The target is a haloacid dehalogenase from Metallibacterium: MSIPAETGVAASAPCTVLFDFDGVLVRGDSFSHFLWKRFRLQPWRALLLLPTLPLAPVALNRHGRWWLVRWLVRVALLGLDQAQYRVVVESHARVQALRRGAFLRDAVSSLRRHLLRGDRVVIVTGCEEHLARALLDAVGLDDIELVASQLRPGVLGMRSDVHNVGAEKVRQLARHGIAPPWACAYSDAGVDLPILAAAEAAVLVNPDAALRMRMQARLGDRYAEVDWG

The starting design is a 79-residue minibinder: MSEKEYEELFKDILEVLRKLVEAPPTKENIELFLDNVEAFFDLVIKAAKSDGVDLDDEAVEKVVAKHKEKNEKVKKALD

Predicted structure:
Amino acid sequence: MSIPAETGVAASAPCTVLFDFDGVLVRGDSFSHFLWKRFRLQPWRALLLLPTLPLAPVALNRHGRWWLVRWLVRVALLGLDQAQYRVVVESHARVQALRRGAFLRDAVSSLRRHLLRGDRVVIVTGCEEHLARALLDAVGLDDIELVASQLRPGVLGMRSDVHNVGAEKVRQLARHGIAPPWACAYSDAGVDLPILAAAEAAVLVNPDAALRMRMQARLGDRYAEVDWG
Amino acid sequence: MSEKEYEELFKDILEVLRKLVEAPPTKENIELFLDNVEAFFDLVIKAAKSDGVDLDDEAVEKVVAKHKEKNEKVKKALD
């Protein structure tokens, strides 16, 4: 017996349901918060920007701008090998999970209802995979499928490998054997239009007025929204 | 400025930088990108000072000024 989805999607067979992480399950931007804490706890990292800051002219093209952003992230992670990174990010996640309102309670409940109905629930996030996994573990979702951004070890420390945002989310889902269309996708951001556009039901979480107008125009009859706390 | 306000500004700067990576390379977008790189740097230095890290203010200001000077040269080259 199928129970109707929270957004009204009825399924006669297991449905694939996608959840974004930040702004949907977790309040805020988890990886940016982690990077900020790295600079706060080890402020000497600010000085590493001084001699290694890329030349401003590289910003004239997309590759140069991408390299600059990756470098700013890399400075926060310099000196961490994979094992050290895992320890640091898992410790950070334990502290973050204790903050009042760290998770959107309604989102976690909705996800659990999908699981109880037998839906295939996949977390699709720009957050780094070990951080996202640690936070999911902290809220009792330790077995959930996760498709996330990835870092890899480098000579000087951890560095960016996969940036799972926007259209890349669709590509990474395909690499994990998850093809469109999916029954439902939950997101709080317009950058996720690619996964929302490929959904039979596209649910915006806590949209402001501007986001609502843009996404209704792009998604039409498939648009839905929720007010989650 | 509170810790929460510093954190929110850091997150905003990073989000803007990420969006501007994909933006058309107009003069305005490149200038905004460079401004946000400067803002990232200034914010991290300001936060370090507020934590009591002993920074040589003159040396830091000199390096920051040199960085801003390079950015202004690039902005002028776009005119």

The site is a mostly helical stretch of the target, rich in nonpolar side chains such as W36, F39, L49, L53, L60 and V69 and bordered by the charged D29, R40, R62 and R65. The binder covers it with three helices. No experiment stands behind the structures or outcomes described here; all are predictions. Each mutant is compared with its parent, the best design up to that point, and all edits are to the binder.

## Mutant 1

The edits are L to A at position 17, V to A at position 44 and N to F at position 71. The predicted interaction with the target suffers.

In the parent, V44 on helix 2 rests against target F39 and A46, while L17 and N71 only graze the site. The mutant cannot be placed reliably. Shortening two nonpolar side chains may leave gaps, but no single edit can be blamed. The starting design remains the parent.

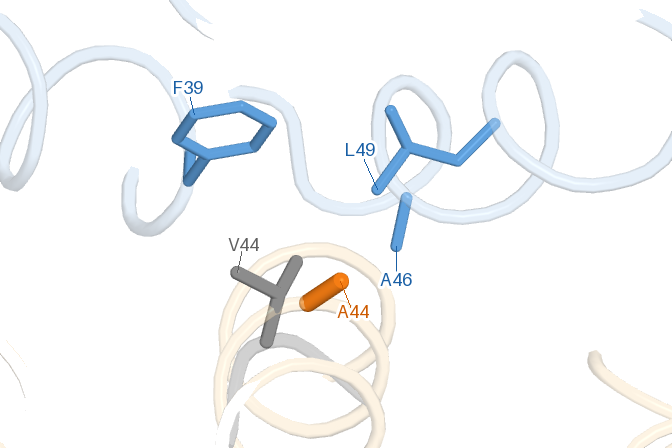
V to A at position 44, laid onto the parent's pose, with the old side chain gray, the new one orange and target F39, A46 and L49 blue. Here and below, any dashes link polar atoms that lie close in one sampled model; the text goes by what most predictions agree on, which may be fewer bonds.

## Mutant 2

V to A at position 21 sends predicted binding far above that of the parent.

The valine, on helix 1, touches target R65, W66 and V69. Alanine gives up V69 but keeps the other two, including a backbone hydrogen bond to R65. Nearby, binder R18 gains contact with target W66 and H163. The smaller side chain plausibly lets this end of the helix seat better. This mutant becomes the parent.

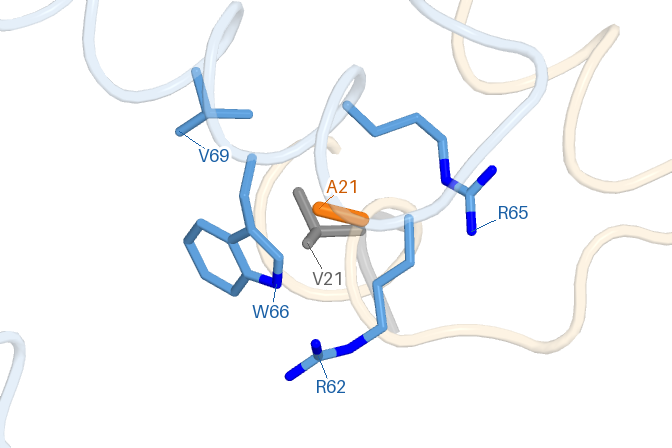
V to A at position 21, with target R62, R65, W66 and V69.

## Mutant 3

Against the target, the form with L to I at position 55 is predicted to perform better than the parent.

Both side chains reach target L47 from the loop after helix 2, so the local contact does not explain the gain. Farther away, binder R18 forms a salt bridge with target D29, and binder K11 trades D29 for target H33, suggesting a small shift in fit. The edit is kept.

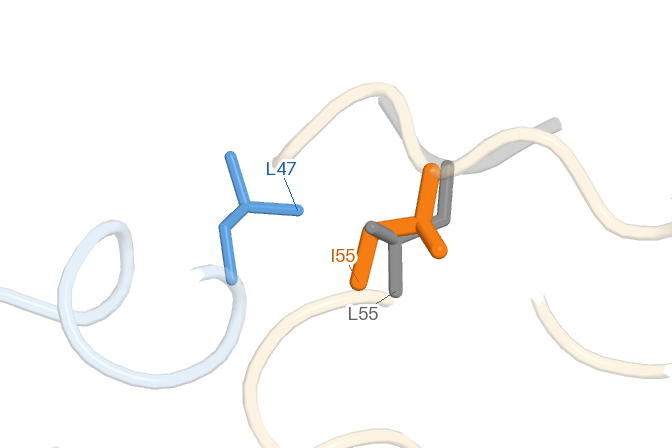
L to I at position 55, beside target L47.

## Mutant 4

Once F to I at position 41 is in the sequence, affinity is expected to be about the same.

The phenylalanine on helix 2 lies against target L49, L50 and L53. Isoleucine holds L49 and L53 and exchanges L50 for T52. This leucine-rich patch apparently has no need of an aromatic ring. The parent is retained.

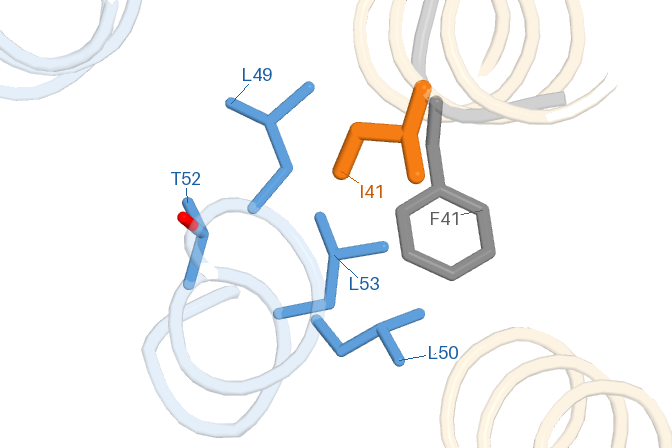
F to I at position 41, with target L49, L50, T52 and L53.

## Mutant 5

This mutant combines L to F at position 14, V to A at position 63 and K to A at position 70. What they do to modelled binding is strengthen it.

Binder L14 touches target S32, whereas phenylalanine reaches the nonpolar cluster of L35, V69 and V73. On helix 3, both alanines make only faint contact, and the hydrogen bond from K70 to the backbone of target P54 disappears. Burial of the new ring is a likely source of the gain, although it is not tested alone. All three edits carry forward.

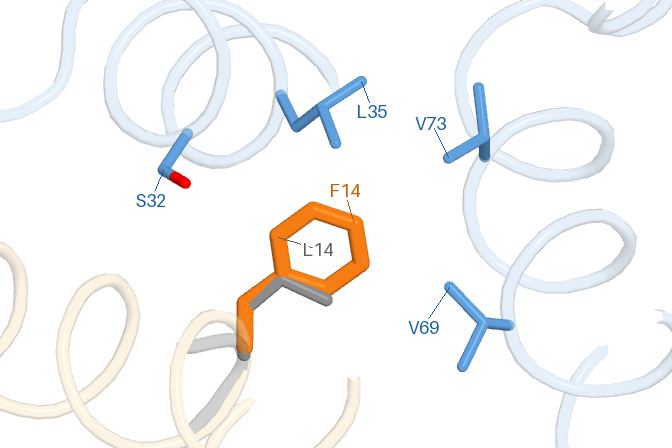
L to F at position 14, with target S32, L35, V69 and V73.

## Mutant 6

With L to I at position 20 and E to G at position 22, the predicted interaction suffers greatly.

In the parent, E22 forms a salt bridge with target R62 and a hydrogen bond with W66, while L20 bonds to target R65 through the backbone. The mutant has no dependable bound structure. Glycine removes the carboxylate, and both new residues favor a helix less than those they replace, so either edit could contribute. Neither is kept.

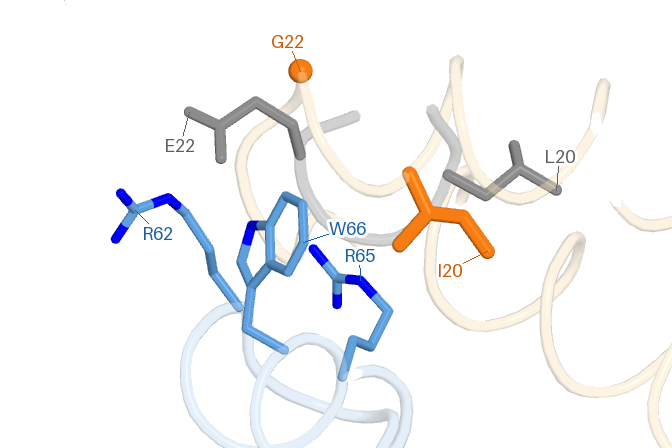
E to G at position 22 and L to I at position 20, laid onto the parent's pose near target R62, R65 and W66.

## Mutant 7

A to D at position 23 brings computed binding down relative to the parent.

This loop residue makes a backbone hydrogen bond to target R65 in both forms, and the contacts offer no explanation for the decline. Alanine stays.

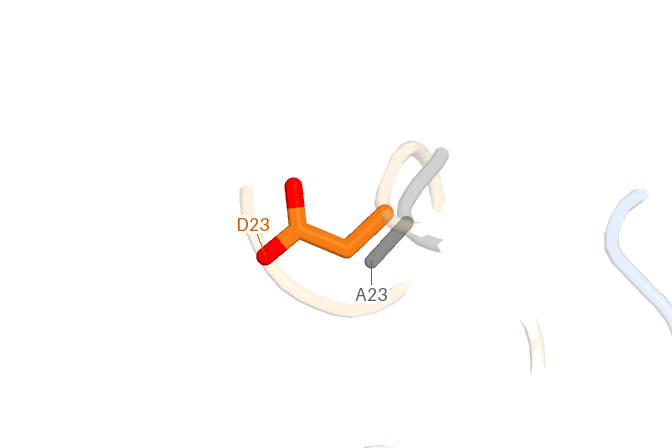
A to D at position 23, with no target residue near enough to draw.

## Mutant 8

The form with I to Y at position 30 is predicted to perform worse than the parent.

Isoleucine on helix 2 touches target L60, and tyrosine adds A59. However, binder L34 loses target A59, binder V74 loses target A56, and binder A21 loses its hydrogen bond to target R65. The larger ring seems to gain its contact by displacing its neighbors. The edit is dropped.

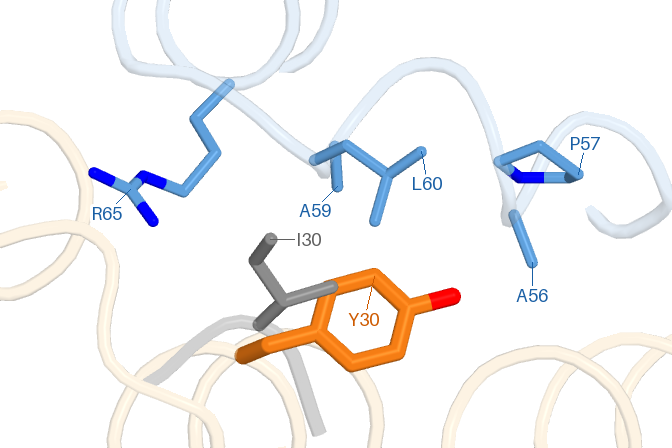
I to Y at position 30, with target A56, P57, A59, L60 and R65.

## Mutant 9

Once E to L at position 38 and F to A at position 41 are in place, affinity is expected to be higher.

Binder E38 hardly reaches target L53, but leucine settles against it, matching one nonpolar surface with another. Alanine at 41 keeps target L49 and L53 and releases L50, which binder I45, V60 and A63 now meet. Removing the ring may let helices 2 and 3 close around this patch, though the two edits' effects cannot be separated. Both enter the parent.

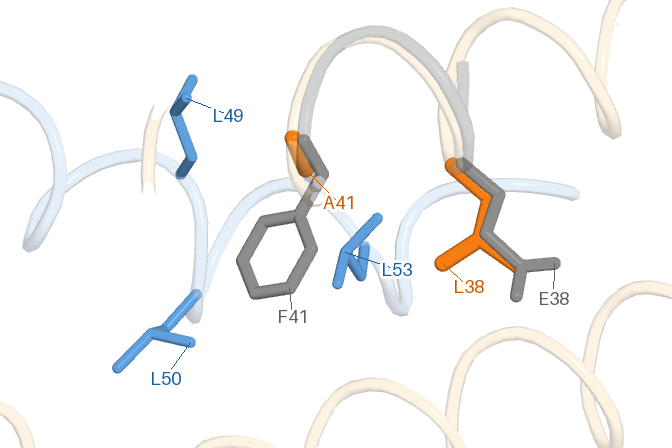
F to A at position 41 and E to L at position 38, with target L49, L50 and L53.

## Mutant 10

The edits are E to H at position 3 and F to M at position 40. Together they leave predicted binding much as it is.

Histidine gives up the glutamate's hydrogen bond to target W36 and salt bridge with R40, and simply leans on R40. Methionine retains target L72 but loses F39 and L49. New contacts may compensate, as binder F14 reaches target L72 and binder I45 reaches target A46 and L47. The parent is unchanged.

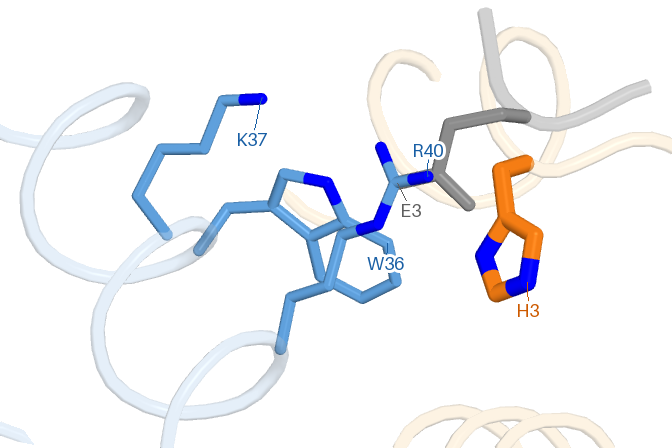
E to H at position 3, with target W36, K37 and R40.

## Mutant 11

This mutant carries A to F at position 41, V to S at position 53 and I to L at position 55. Its modelled interaction with the target suffers badly.

The binder adopts a different pose. Residue 41 now meets target L49, L68 and L72, residue 53 loses target P43, and residue 55 moves from target L47 to L193 and R218. Earlier parents accommodate both F41 and L55, so the cause may be the polar serine, or the ring's return beside binder L38. All three edits are discarded.

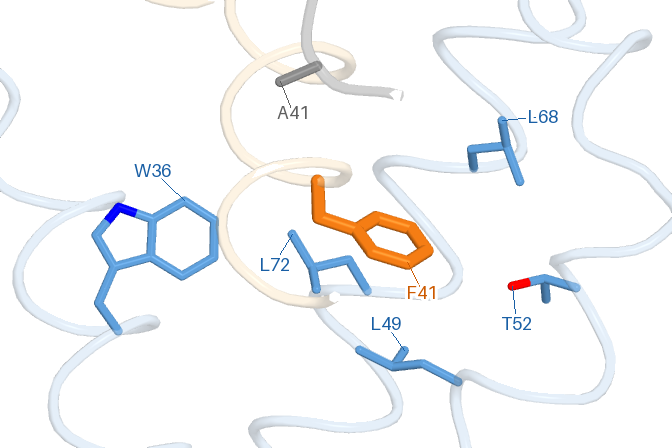
A to F at position 41, with the parent laid onto the new pose near target W36, L49, T52, L68 and L72.

## Mutant 12

F to K at position 33 takes predicted binding far below that of the parent.

The phenylalanine on helix 2 nestles among target A59, R65, L68 and V69. With lysine, no reliable pose emerges. The likely reason is that a broad nonpolar ring gives way to a positive charge, poorly suited to hydrophobic neighbors and a nearby arginine. Phenylalanine stays.

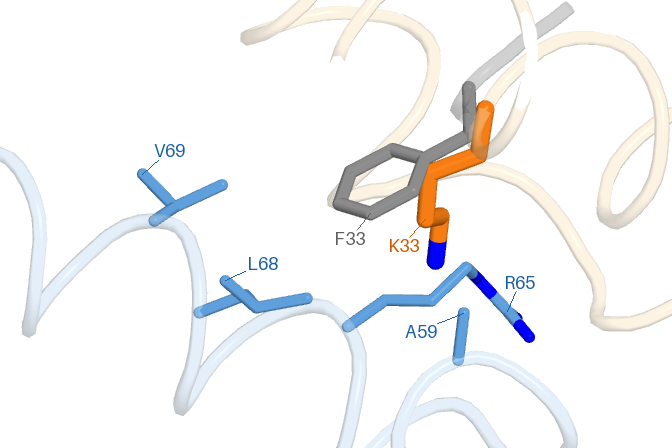
F to K at position 33, laid onto the parent's pose among target A59, R65, L68 and V69.

## Mutant 13

The form with L to A at position 20 is predicted to perform on a par with the parent.

The backbone hydrogen bond to target R65 survives, as it needs no particular side chain. This tolerance points toward the glycine as the larger problem in mutant 6, although isoleucine could behave differently from alanine. The parent keeps its leucine.

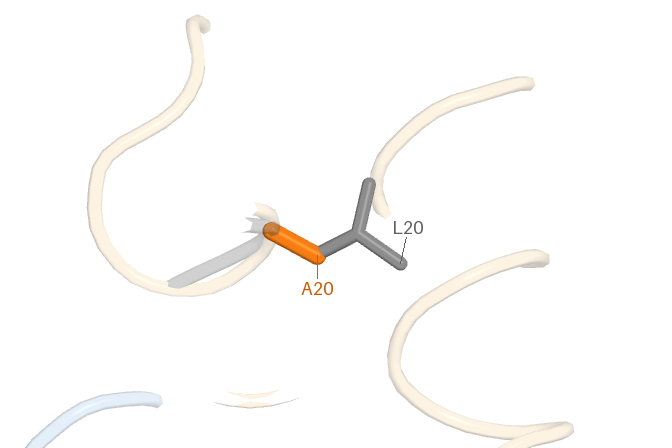
L to A at position 20, with no target residue close enough to show.

## Mutant 14

Once F to M at position 10, F to V at position 40 and S to Q at position 50 are in the sequence, expected affinity is much lower.

Binder F10 spans target L35, W36 and F39, but methionine holds only W36. Valine at 40 loses target F39 and merely brushes L49 and L72. Position 50 has little contact in either form. Since mutant 10 tolerates methionine at 40, the damage may come from the shorter valine, the loss of F10, or the removal of both rings from target F39. None of the edits is kept.

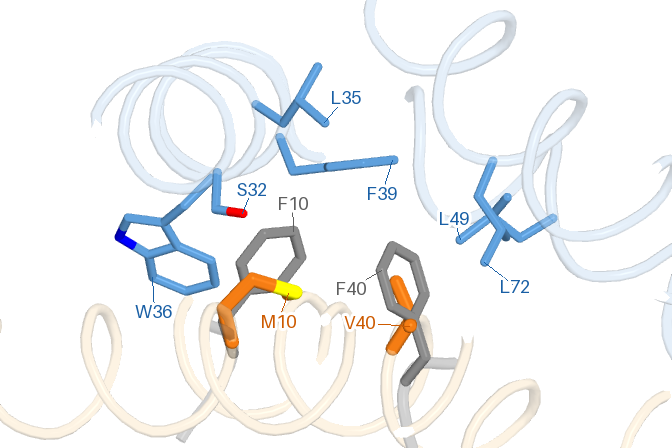
F to M at position 10 and F to V at position 40, with target S32, L35, W36, F39, L49 and L72.

## Mutant 15

What V to M at position 60 does to computed binding is leave it essentially as it is.

Either residue touches target L50 from helix 3, so the extra length appears to add little. The parent stands.

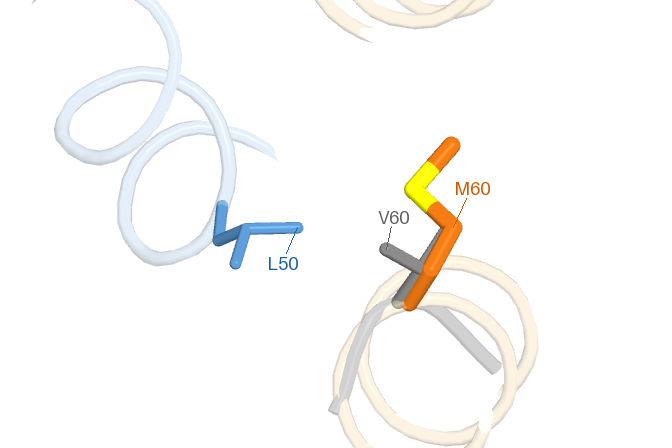
V to M at position 60, beside target L50.

## The final design

The best design is mutant 9, predicted to bind far better than the start: MSEKEYEELFKDIFEVLRKLAEAPPTKENIELFLDNVLAFADLVIKAAKSDGVDIDDEAVEKAVAKHKEANEKVKKALD

It differs from the starting binder in carrying F14, A21, L38, A41, I55, A63 and A70.

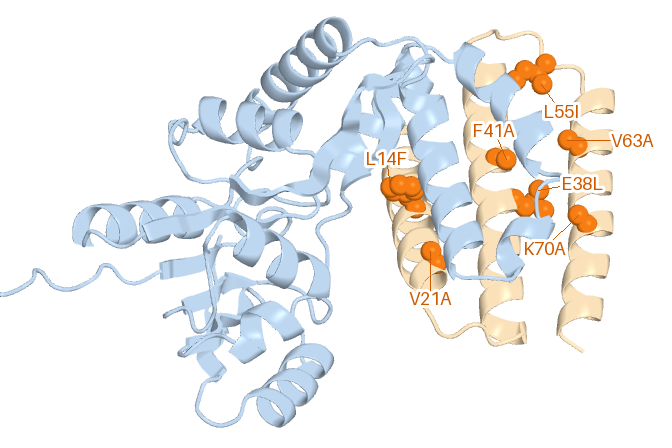
The final complex, with the target pale blue, the binder pale orange and the side chains that differ from the start as orange spheres.

The predictions favor a broad nonpolar face built around four binder phenylalanines. F10 and F40 flank target F39, F14 reaches target L35, V69 and V73, and F33 sits against target A59, L68 and V69. Only position 33 is tested alone, and position 40 appears to accept methionine. Around these rings, the favored binder has a small alanine at 21, isoleucine at 55, and leucine at 38 paired with alanine at 41. At the rim, glutamate at 22 complements target R62, while the salt bridge from position 3 seems dispensable. Positions 20 and 60 allow some variation.

The predictions disfavor lysine at 33, aspartate at 23 and a bulky tyrosine at 30. On the less certain evidence of combined edits, they also argue against glycine at 22, serine at 53, trimming 17 and 44 together, and replacing the rings at 10 and 40 at once.